User: An isoleucine in a glycine-rich loop, with charged residues nearby, marks the site on this peptidoglycan binding-like domain-containing protein from Pseudomonadota.

The target is: MALKARLFAGDQKLEAALVSDPAHIVRGAAGEHVRKIQIALVRLDGAAIKDDGIFGPRTEAAVLAFKRKRDIVNRSYQSQADGIVGKMTMAALDQEMTVLESDTRITVEGSLCRFATTPIPNFRS

The starting minibinder is: MSEEEAEELKEKFEELFSELTDLFYEILEALGLSPEEKKRYKEIYYRIAEDFQEMFYDFIKKNAKPR

The predicted pose of the binder on its target:
Amino acid sequence: MALKARLFAGDQKLEAALVSDPAHIVRGAAGEHVRKIQIALVRLDGAAIKDDGIFGPRTEAAVLAFKRKRDIVNRSYQSQADGIVGKMTMAALDQEMTVLESDTRITVEGSLCRFATTPIPNFRS
Amino acid sequence: MSEEEAEELKEKFEELFSELTDLFYEILEALGLSPEEKKRYKEIYYRIAEDFQEMFYDFIKKNAKPR
């Protein structure tokens, strides 16, 4: 039920989006919760968007692309694309960010001291 | 307005709003504020941004007409 990725954990609006349809996050939203979604889209999919906390058309398109790549969008979808972060999308973002955060700690070169943009210290397990 | 005009306005809006948000962050960082003060100003900015975006997109949607 609760978000597990460090990026998302404890964010009240993201927690609400995970469990409640009225709390889904759409174009026009703004806030730190939007910024975290944008960071995740950049890190997971390489989305060409800013992580500025403003859910605009480019963020909407990135969410749609994320959903299509993962088959979150219904196959019989009527071409009415929606870039809405609902329950399933938020759960998928959380699950994948949790995995990514674990991979970052391990790193490809075996060194976690390369801190150009890495927020998580190496645990060396 | 036409669908083309609506799309152009949406693109202009996103571009200008992105620039405004960049400026907001630049000012916020330059002021040497505590993390709690930055959070408070961000919350204010975001509430205004939500209302403005909602008004703008709703206006465009209601006034976009086929010919």
């Amino acid at each position: 039920m609760a978000l597990k990725a460090r990026l998302f954990a404890g964010d009240q609006k993201l927690e609400a989006a995970l469990v409640s349809d009225p709390a889904h996050i759409v174009r026009g939203a703004a806030g730190e919760h939007v910024r975290k979604i944008q960071i995740a889209l950049v890190r997971l999919d390489g989305a060409a968007i800013k992580d500025d906390g403003i859910f605009g058309p480019r963020t909407e398109a990135a969410v749609l692309a994320f959903k299509r790549k993962r088959d979150i969008v219904n196959r019989s979808y009527q071409s009415q694309a929606d870039g809405i972060v609902g329950k399933m999308t938020m759960a998928a973002l959380d699950q994948e960010m949790t995995v990514l955060e674990s991979d970052t700690r391990i790193t490809v070169e075996g060194s976690l001291c390369r801190f150009a943009t890495t927020p998580i210290p190496n645990f060396r397990s | 307005m036409s669908e083309e005009e609506a799309e152009e306005l949406k693109e202009k809006f996103e571009e200008l709003f992105s620039e405004l948000t960049d400026l907001f962050y630049e000012i916020l960082e330059a002021l040497g504020l505590s993390p709690e003060e930055k959070k408070r100003y961000k919350e204010i900015y975001y509430r205004i941004a939500e209302d403005f975006q909602e008004m703008f997109y709703d206006f465009i949607k209601k006034n976009a007409k086929p010919r």

How do they meet?

Model: All structures and outcomes here are computed, not measured. Two binder helices lie across the target's loops around that isoleucine, Ile54. The first reaches target Lys50, Asp52, Pro57 and Arg58, while the second follows target Arg27 through Glu32.

User: What does Asp22Trp/Gln53Tyr do to the binder?

Model: It is predicted to weaken binding greatly, so the start remains the working design. Binder Asp22 forms a salt bridge with target Lys50, and Gln53 hydrogen-bonds to the target's Gly28 backbone. With aromatic rings at both, the model finds no reliable docking.

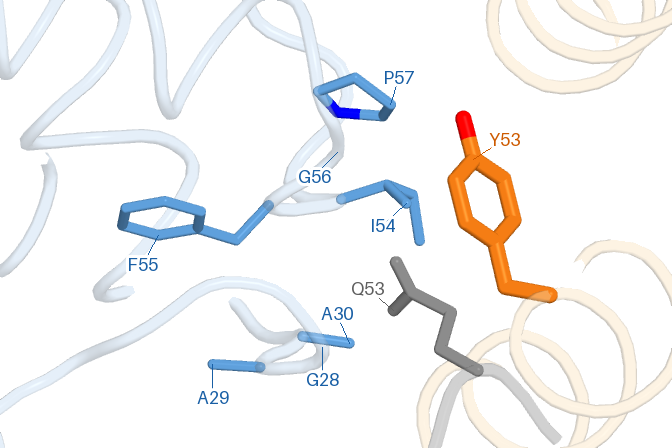
Gln53Tyr near target Gly28 and Ala29, with the old side chain gray, the new orange and target residues blue. Dashes in these pictures mark polar contacts in a single prediction; only those that persist from model to model count as bonds in the text.

User: And Glu15Asp/Lys42Arg?

Model: This candidate is a better predicted binder and becomes the working design. On the first helix, Asp15 gains a salt bridge to target Arg58, where Glu15 has no lasting contact. On the second, Arg42 preserves lysine's bridge to target Glu32. The added charge pair may explain the gain.

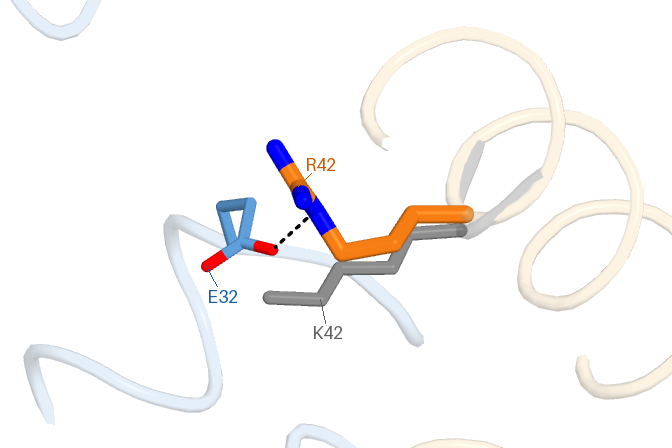
Lys42Arg beside target Glu32.

User: How about Thr21Ser/Tyr25His/Tyr45Asn?

Model: Predicted affinity decreases sharply. Binder Thr21 and Tyr25 rest against target Asp52, with Tyr25 also hydrogen-bonding to its backbone, and Tyr45 grazes target Ile54. Shrinking all three plausibly uncovers this loop, and the pose becomes uncertain.

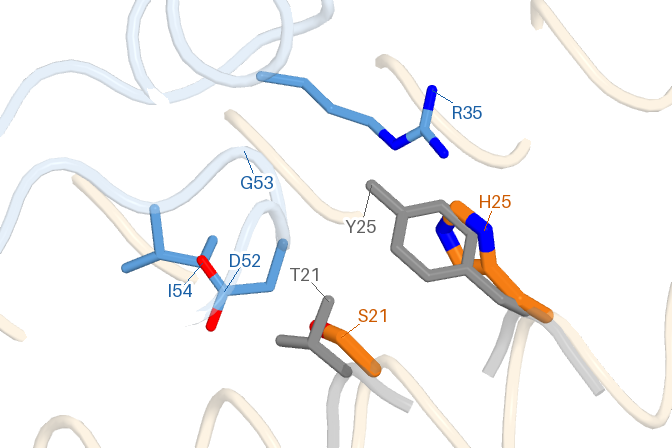
Tyr25His and Thr21Ser overlaid on the earlier pose, near target Asp52.

User: What about Glu11Gln/Tyr46His?

Model: It is much less likely to bind, by the model. Binder Glu11 only brushes target Arg58, but Tyr46 covers target Ala30, Gly31 and Glu32, hydrogen-bonding to the glutamate. No dependable pose emerges, perhaps because histidine cannot span that surface.

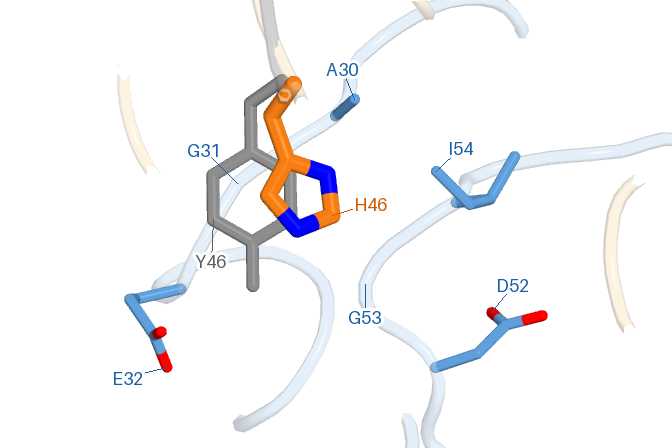
Tyr46His overlaid on the earlier pose, near target Ala30, Gly31 and Glu32.

User: Asp22Asn/Gln53Leu?

Model: This is a far poorer predicted binder, without a settled pose. Asparagine lacks the charge that pairs with target Lys50, and leucine's side chain cannot hydrogen-bond to target Gly28. Either loss could matter.

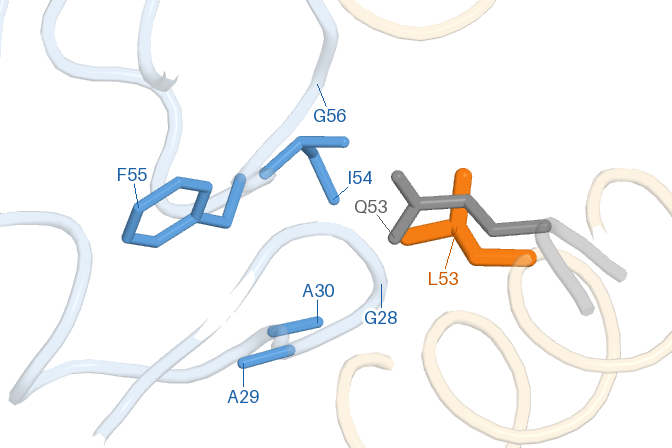
Gln53Leu near target Gly28 and Ala29.

User: What happens with Phe17Trp/Ala49Lys?

Model: Predicted affinity drops steeply. Binder Phe17 leans on target Ile54, and Ala49 lightly touches both it and target Ala30. The larger replacements may crowd this nonpolar spot, though the model cannot place them reliably.

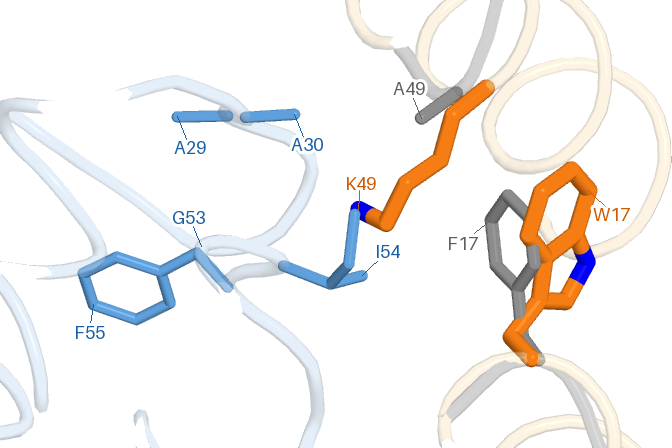
Ala49Lys and Phe17Trp overlaid on the earlier pose, near target Ala30 and Ile54.

User: And Asp22Ile/Tyr45Glu?

Model: The pair is predicted to weaken binding severely, and docking is unresolved. Isoleucine cannot form the bridge to target Lys50, while glutamate puts a charge where binder Tyr45 skims the hydrophobic target Ile54.

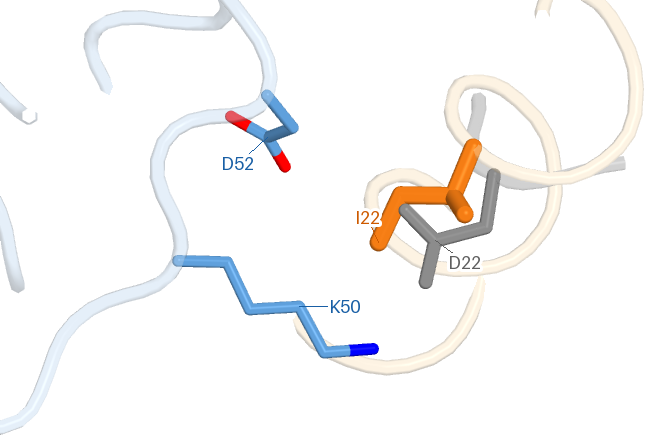
Asp22Ile overlaid on the earlier pose, near target Lys50 and Asp52.

User: How does Thr21His/Tyr25Asn fare?

Model: By the model, it is far less likely to bind, and its placement is unclear. Both binder positions contact target Asp52. Histidine may be too bulky at 21, and asparagine too short for tyrosine's backbone hydrogen bond.

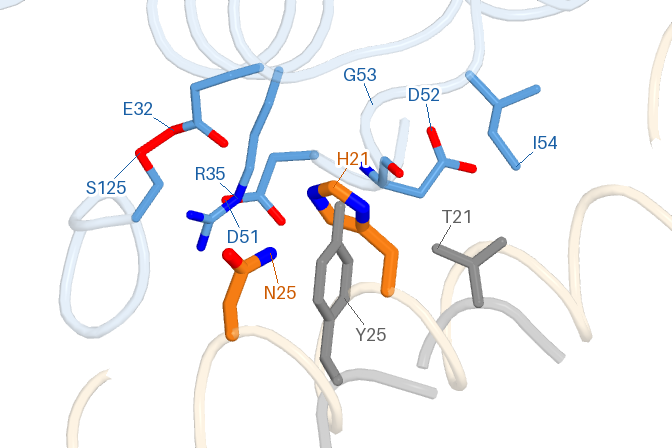
Thr21His and Tyr25Asn near target Asp52 and Ile54.

User: What of Phe17Asp/Gln53Glu?

Model: Predicted affinity decreases greatly, with no trustworthy pose. Aspartate brings a charge to the nonpolar contact with target Ile54. Glutamate keeps glutamine's shape but cannot donate a hydrogen bond, which the target's Gly28 backbone may require.

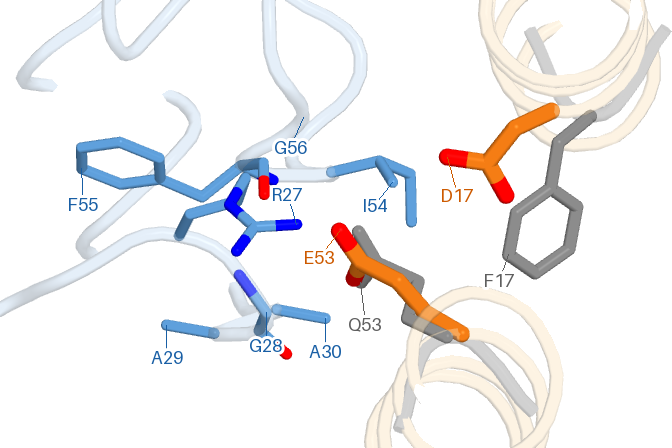
Gln53Glu and Phe17Asp overlaid on the earlier pose, near target Gly28 and Ile54.

User: Glu14Phe/Glu50Leu?

Model: It is a much poorer predicted binder. Binder Glu14 lies along target Gly56 to Arg58 and hydrogen-bonds to the Arg58 backbone; binder Glu50 bonds similarly to target Ala30. Nonpolar side chains can make neither bond, which may be why no clear pose forms.

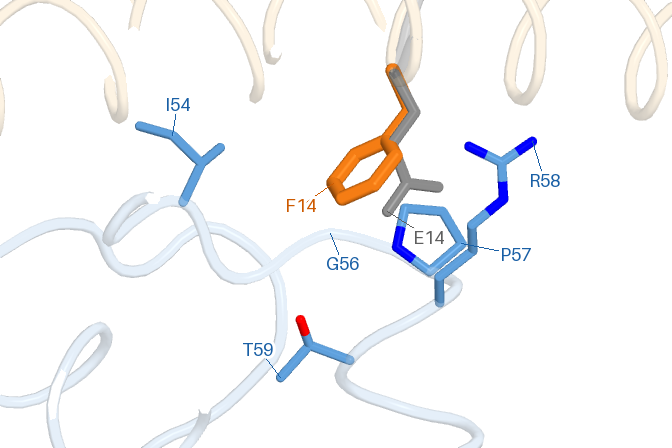
Glu14Phe overlaid on the earlier pose, near target Pro57 and Arg58.

User: And Glu14Lys/Gln53Thr?

Model: These edits are predicted to weaken binding considerably, leaving the pose in doubt. Lysine places a positive charge near target Arg58, and threonine is probably too short for glutamine's bond to target Gly28.

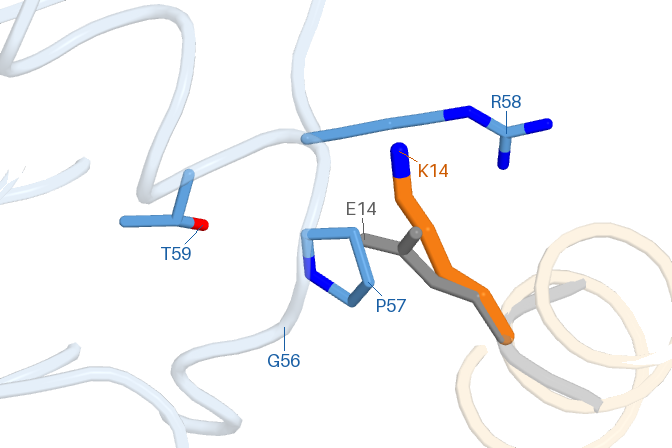
Glu14Lys overlaid on the earlier pose, near target Pro57 and Arg58.

User: What does Lys10Ser/Phe17Leu give?

Model: Predicted affinity increases, and both edits carry forward. Leu17 keeps the contact with target Ile54. Ser10 brushes target Arg27 and Pro57, where Lys10 has no steady partner. Binder Glu7 now pairs with that arginine, Glu11 meets the proline, and Tyr46 bonds to the target's Asp52 backbone, while Thr21 and Tyr25 lose Asp52. Smaller side chains may let the helices settle differently.

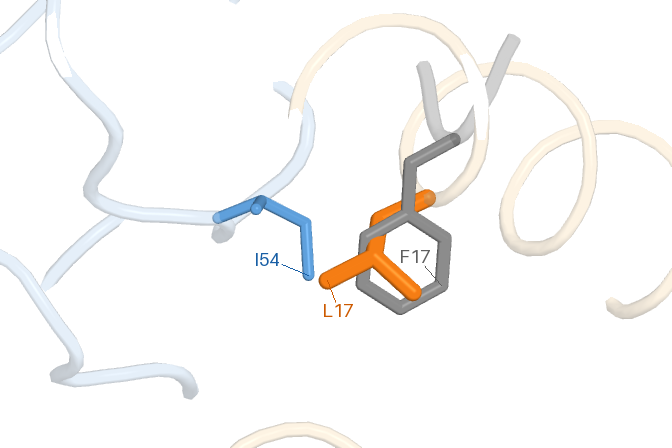
Phe17Leu beside target Ile54.

User: How about Ser18Asp/Tyr46His?

Model: The model makes this far less likely to bind, with no firm pose. Binder Ser18 hydrogen-bonds to target Lys50 and Asp52, and an aspartate could repel the latter. Histidine again shortens the ring at 46, which now spans target Ala30, Gly31 and Asp52 to Ile54.

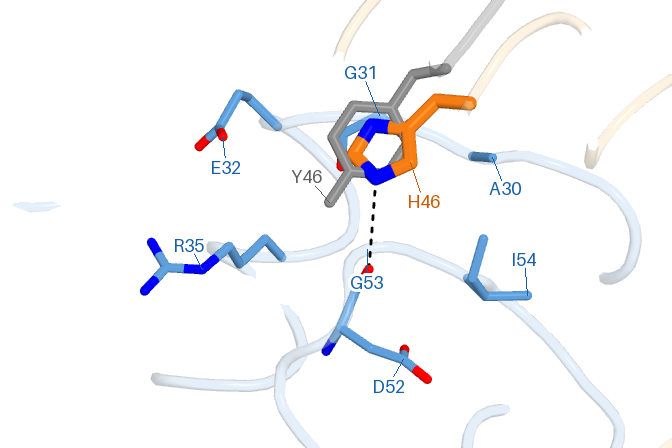
Tyr46His near target Ala30, Asp52 and Ile54.

User: And Glu54Lys/Phe59Trp/Lys65Ile?

Model: The trio is predicted to strengthen binding and joins the working design. Binder position 54 grazes target Gly28 before and after, while 59 and 65 make no lasting target contact. Binder Glu11 gains a backbone hydrogen bond with target Arg58, and Thr21 regains target Asp52. The edited residues' own contacts do not explain the improvement.

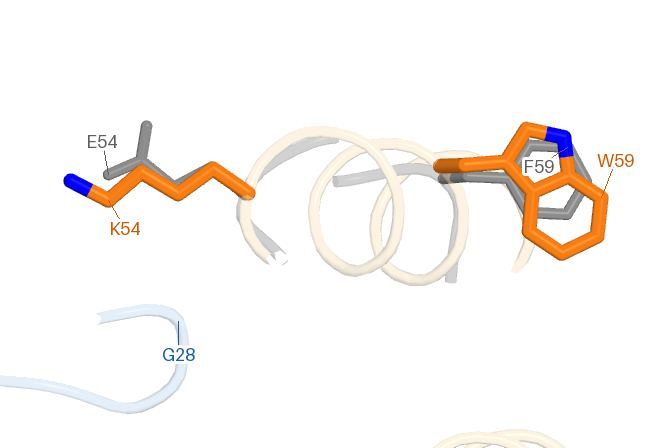
Glu54Lys and Phe59Trp, with target Gly28.

User: Leu17Ala/Lys54Leu?

Model: Predicted affinity is essentially unchanged, so the working design stays. Ala17 still touches target Ile54, and Leu54 sits more closely against target Gly28. Binder Glu11 and Ser18 lose hydrogen bonds to target Arg58 and Lys50, respectively, so gains and losses may cancel.

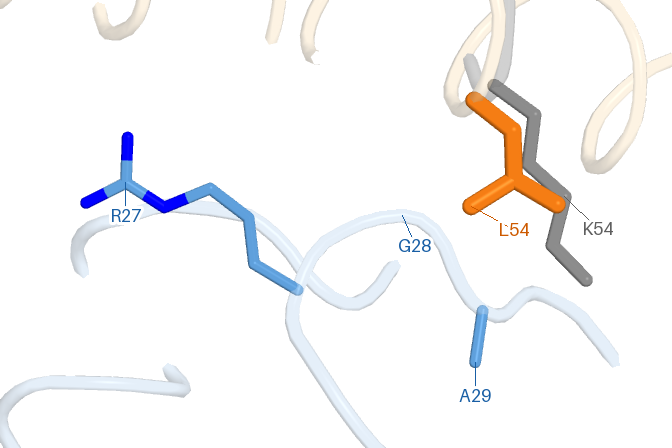
Lys54Leu near target Gly28.

User: What about Glu14Asn/Met55Arg?

Model: It is a better predicted binder and becomes the working design. Asn14 keeps only target Pro57, giving up glutamate's contact with Gly56 and its hydrogen bond and salt bridge to Arg58. Binder Glu11 loses its Arg58 bond too, and position 55 stays off the target. These contacts do not account for the gain.

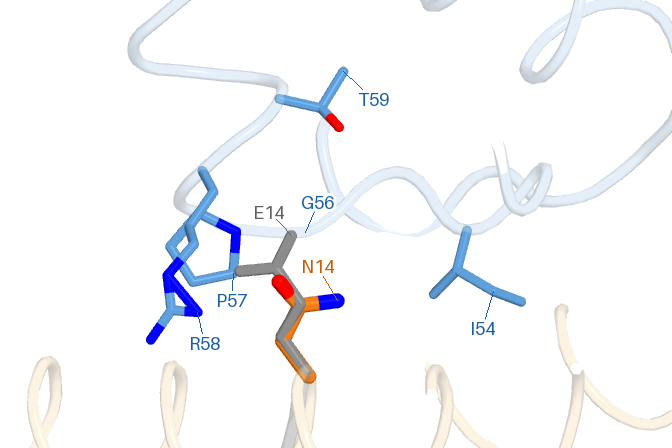
Glu14Asn near target Pro57 and Arg58.

User: And Asn14Glu/Thr21Val/Ala64Thr?

Model: Predicted affinity decreases a great deal. Yet Glu14 recovers its bond to the target's Arg58 backbone, Val21 touches target Ile54 as well as Asp52, and binder position 64 stays clear of the target. The contacts leave this unexplained: more of them need not mean a better design.

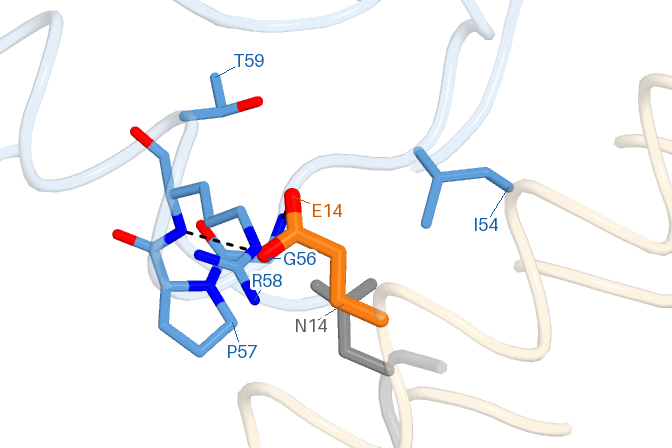
Asn14Glu near target Gly56, Pro57 and Arg58.

User: How does Glu7Asp/Ser10Met/Ala49Met do?

Model: It is a poorer predicted binder. The shorter Asp7 loses the bridge to target Arg27, and Met10, like serine, only skims the target. Met49 presses on target Ile54 and binder Glu11 pairs with target Arg58, but binder Glu50 loses its hold on target Ala30. The losses appear to outweigh the gains.

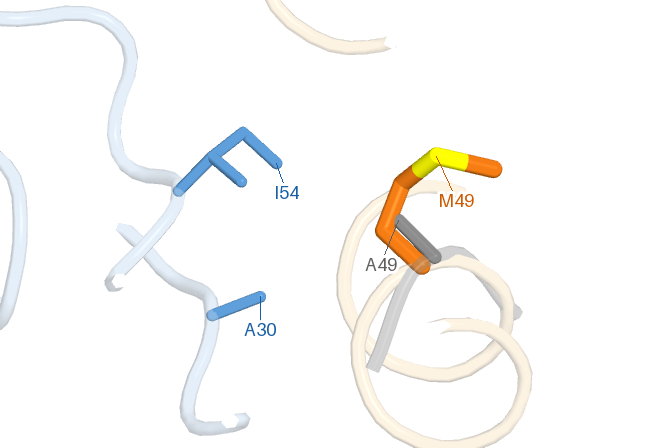
Ala49Met near target Ala30 and Ile54, with the old binder overlaid on the new pose.

User: What about Asp15Tyr/Leu17Ala?

Model: This candidate is much less likely to bind, by the model, and has no reliable pose. Tyrosine removes the salt bridge to target Arg58, and alanine offers target Ile54 less surface. Since Ala17 is tolerated alongside Lys54Leu, the lost bridge is the likelier cause.

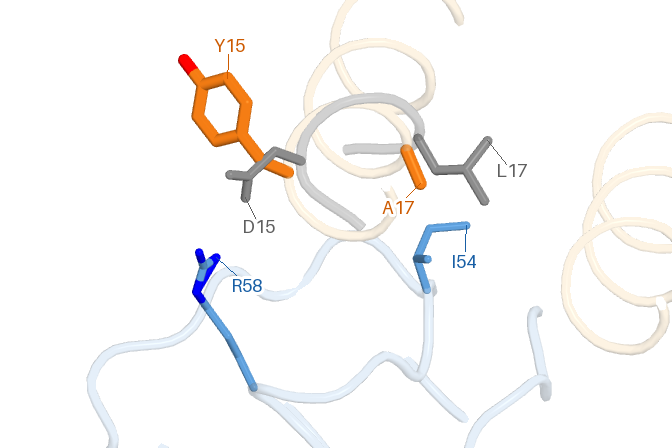
Asp15Tyr and Leu17Ala overlaid on the earlier pose, near target Arg58 and Ile54.

User: Which design is best overall?

Model: The working design, carrying Lys10Ser/Glu14Asn/Glu15Asp/Phe17Leu/Lys42Arg/Glu54Lys/Met55Arg/Phe59Trp/Lys65Ile, is a far better predicted binder than the start, with a confidently modelled interface.

Its sequence is: MSEEEAEELSEKFNDLLSELTDLFYEILEALGLSPEEKKRYREIYYRIAEDFQKRFYDWIKKNAIPR

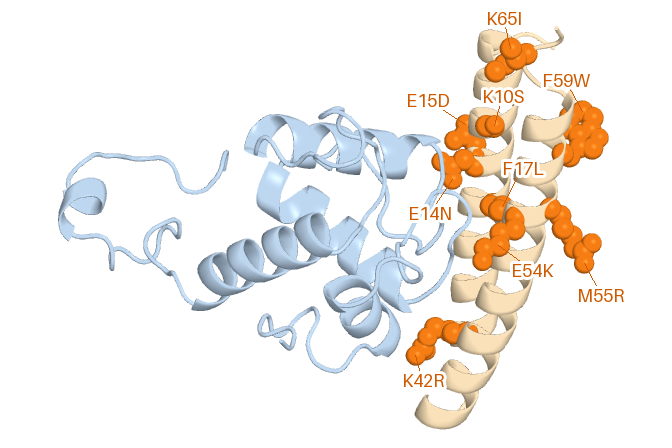
The whole final complex, with the target pale blue, the binder pale orange and changed side chains as orange spheres.

User: What does this target want from a binder?

Model: The predictions favor a nonpolar center surrounded by matched charges, though grouped edits leave each position's share uncertain. Binder Leu17 and Tyr46 cover target Ile54, with the tyrosine also bonding to the Asp52 backbone. Binder Glu7, Asp15 and Asp22 pair with target Arg27, Arg58 and Lys50, and binder Arg42 with target Glu32.

The target's exposed loop backbone suits polar side chains with reach: binder Glu50 at Ala30, and binder Gln53 at Gly28 and Ala29. Binder Tyr57 rests on target Arg27 and Gly28. Small polar residues fit at binder 14, 18 and 21, beside target Pro57, Lys50 and Asp52.

The predictions disfavor candidates that remove those salt bridges, replace binder Gln53, shrink Tyr46 to histidine, put tryptophan or aspartate at 17, or enlarge Ala49.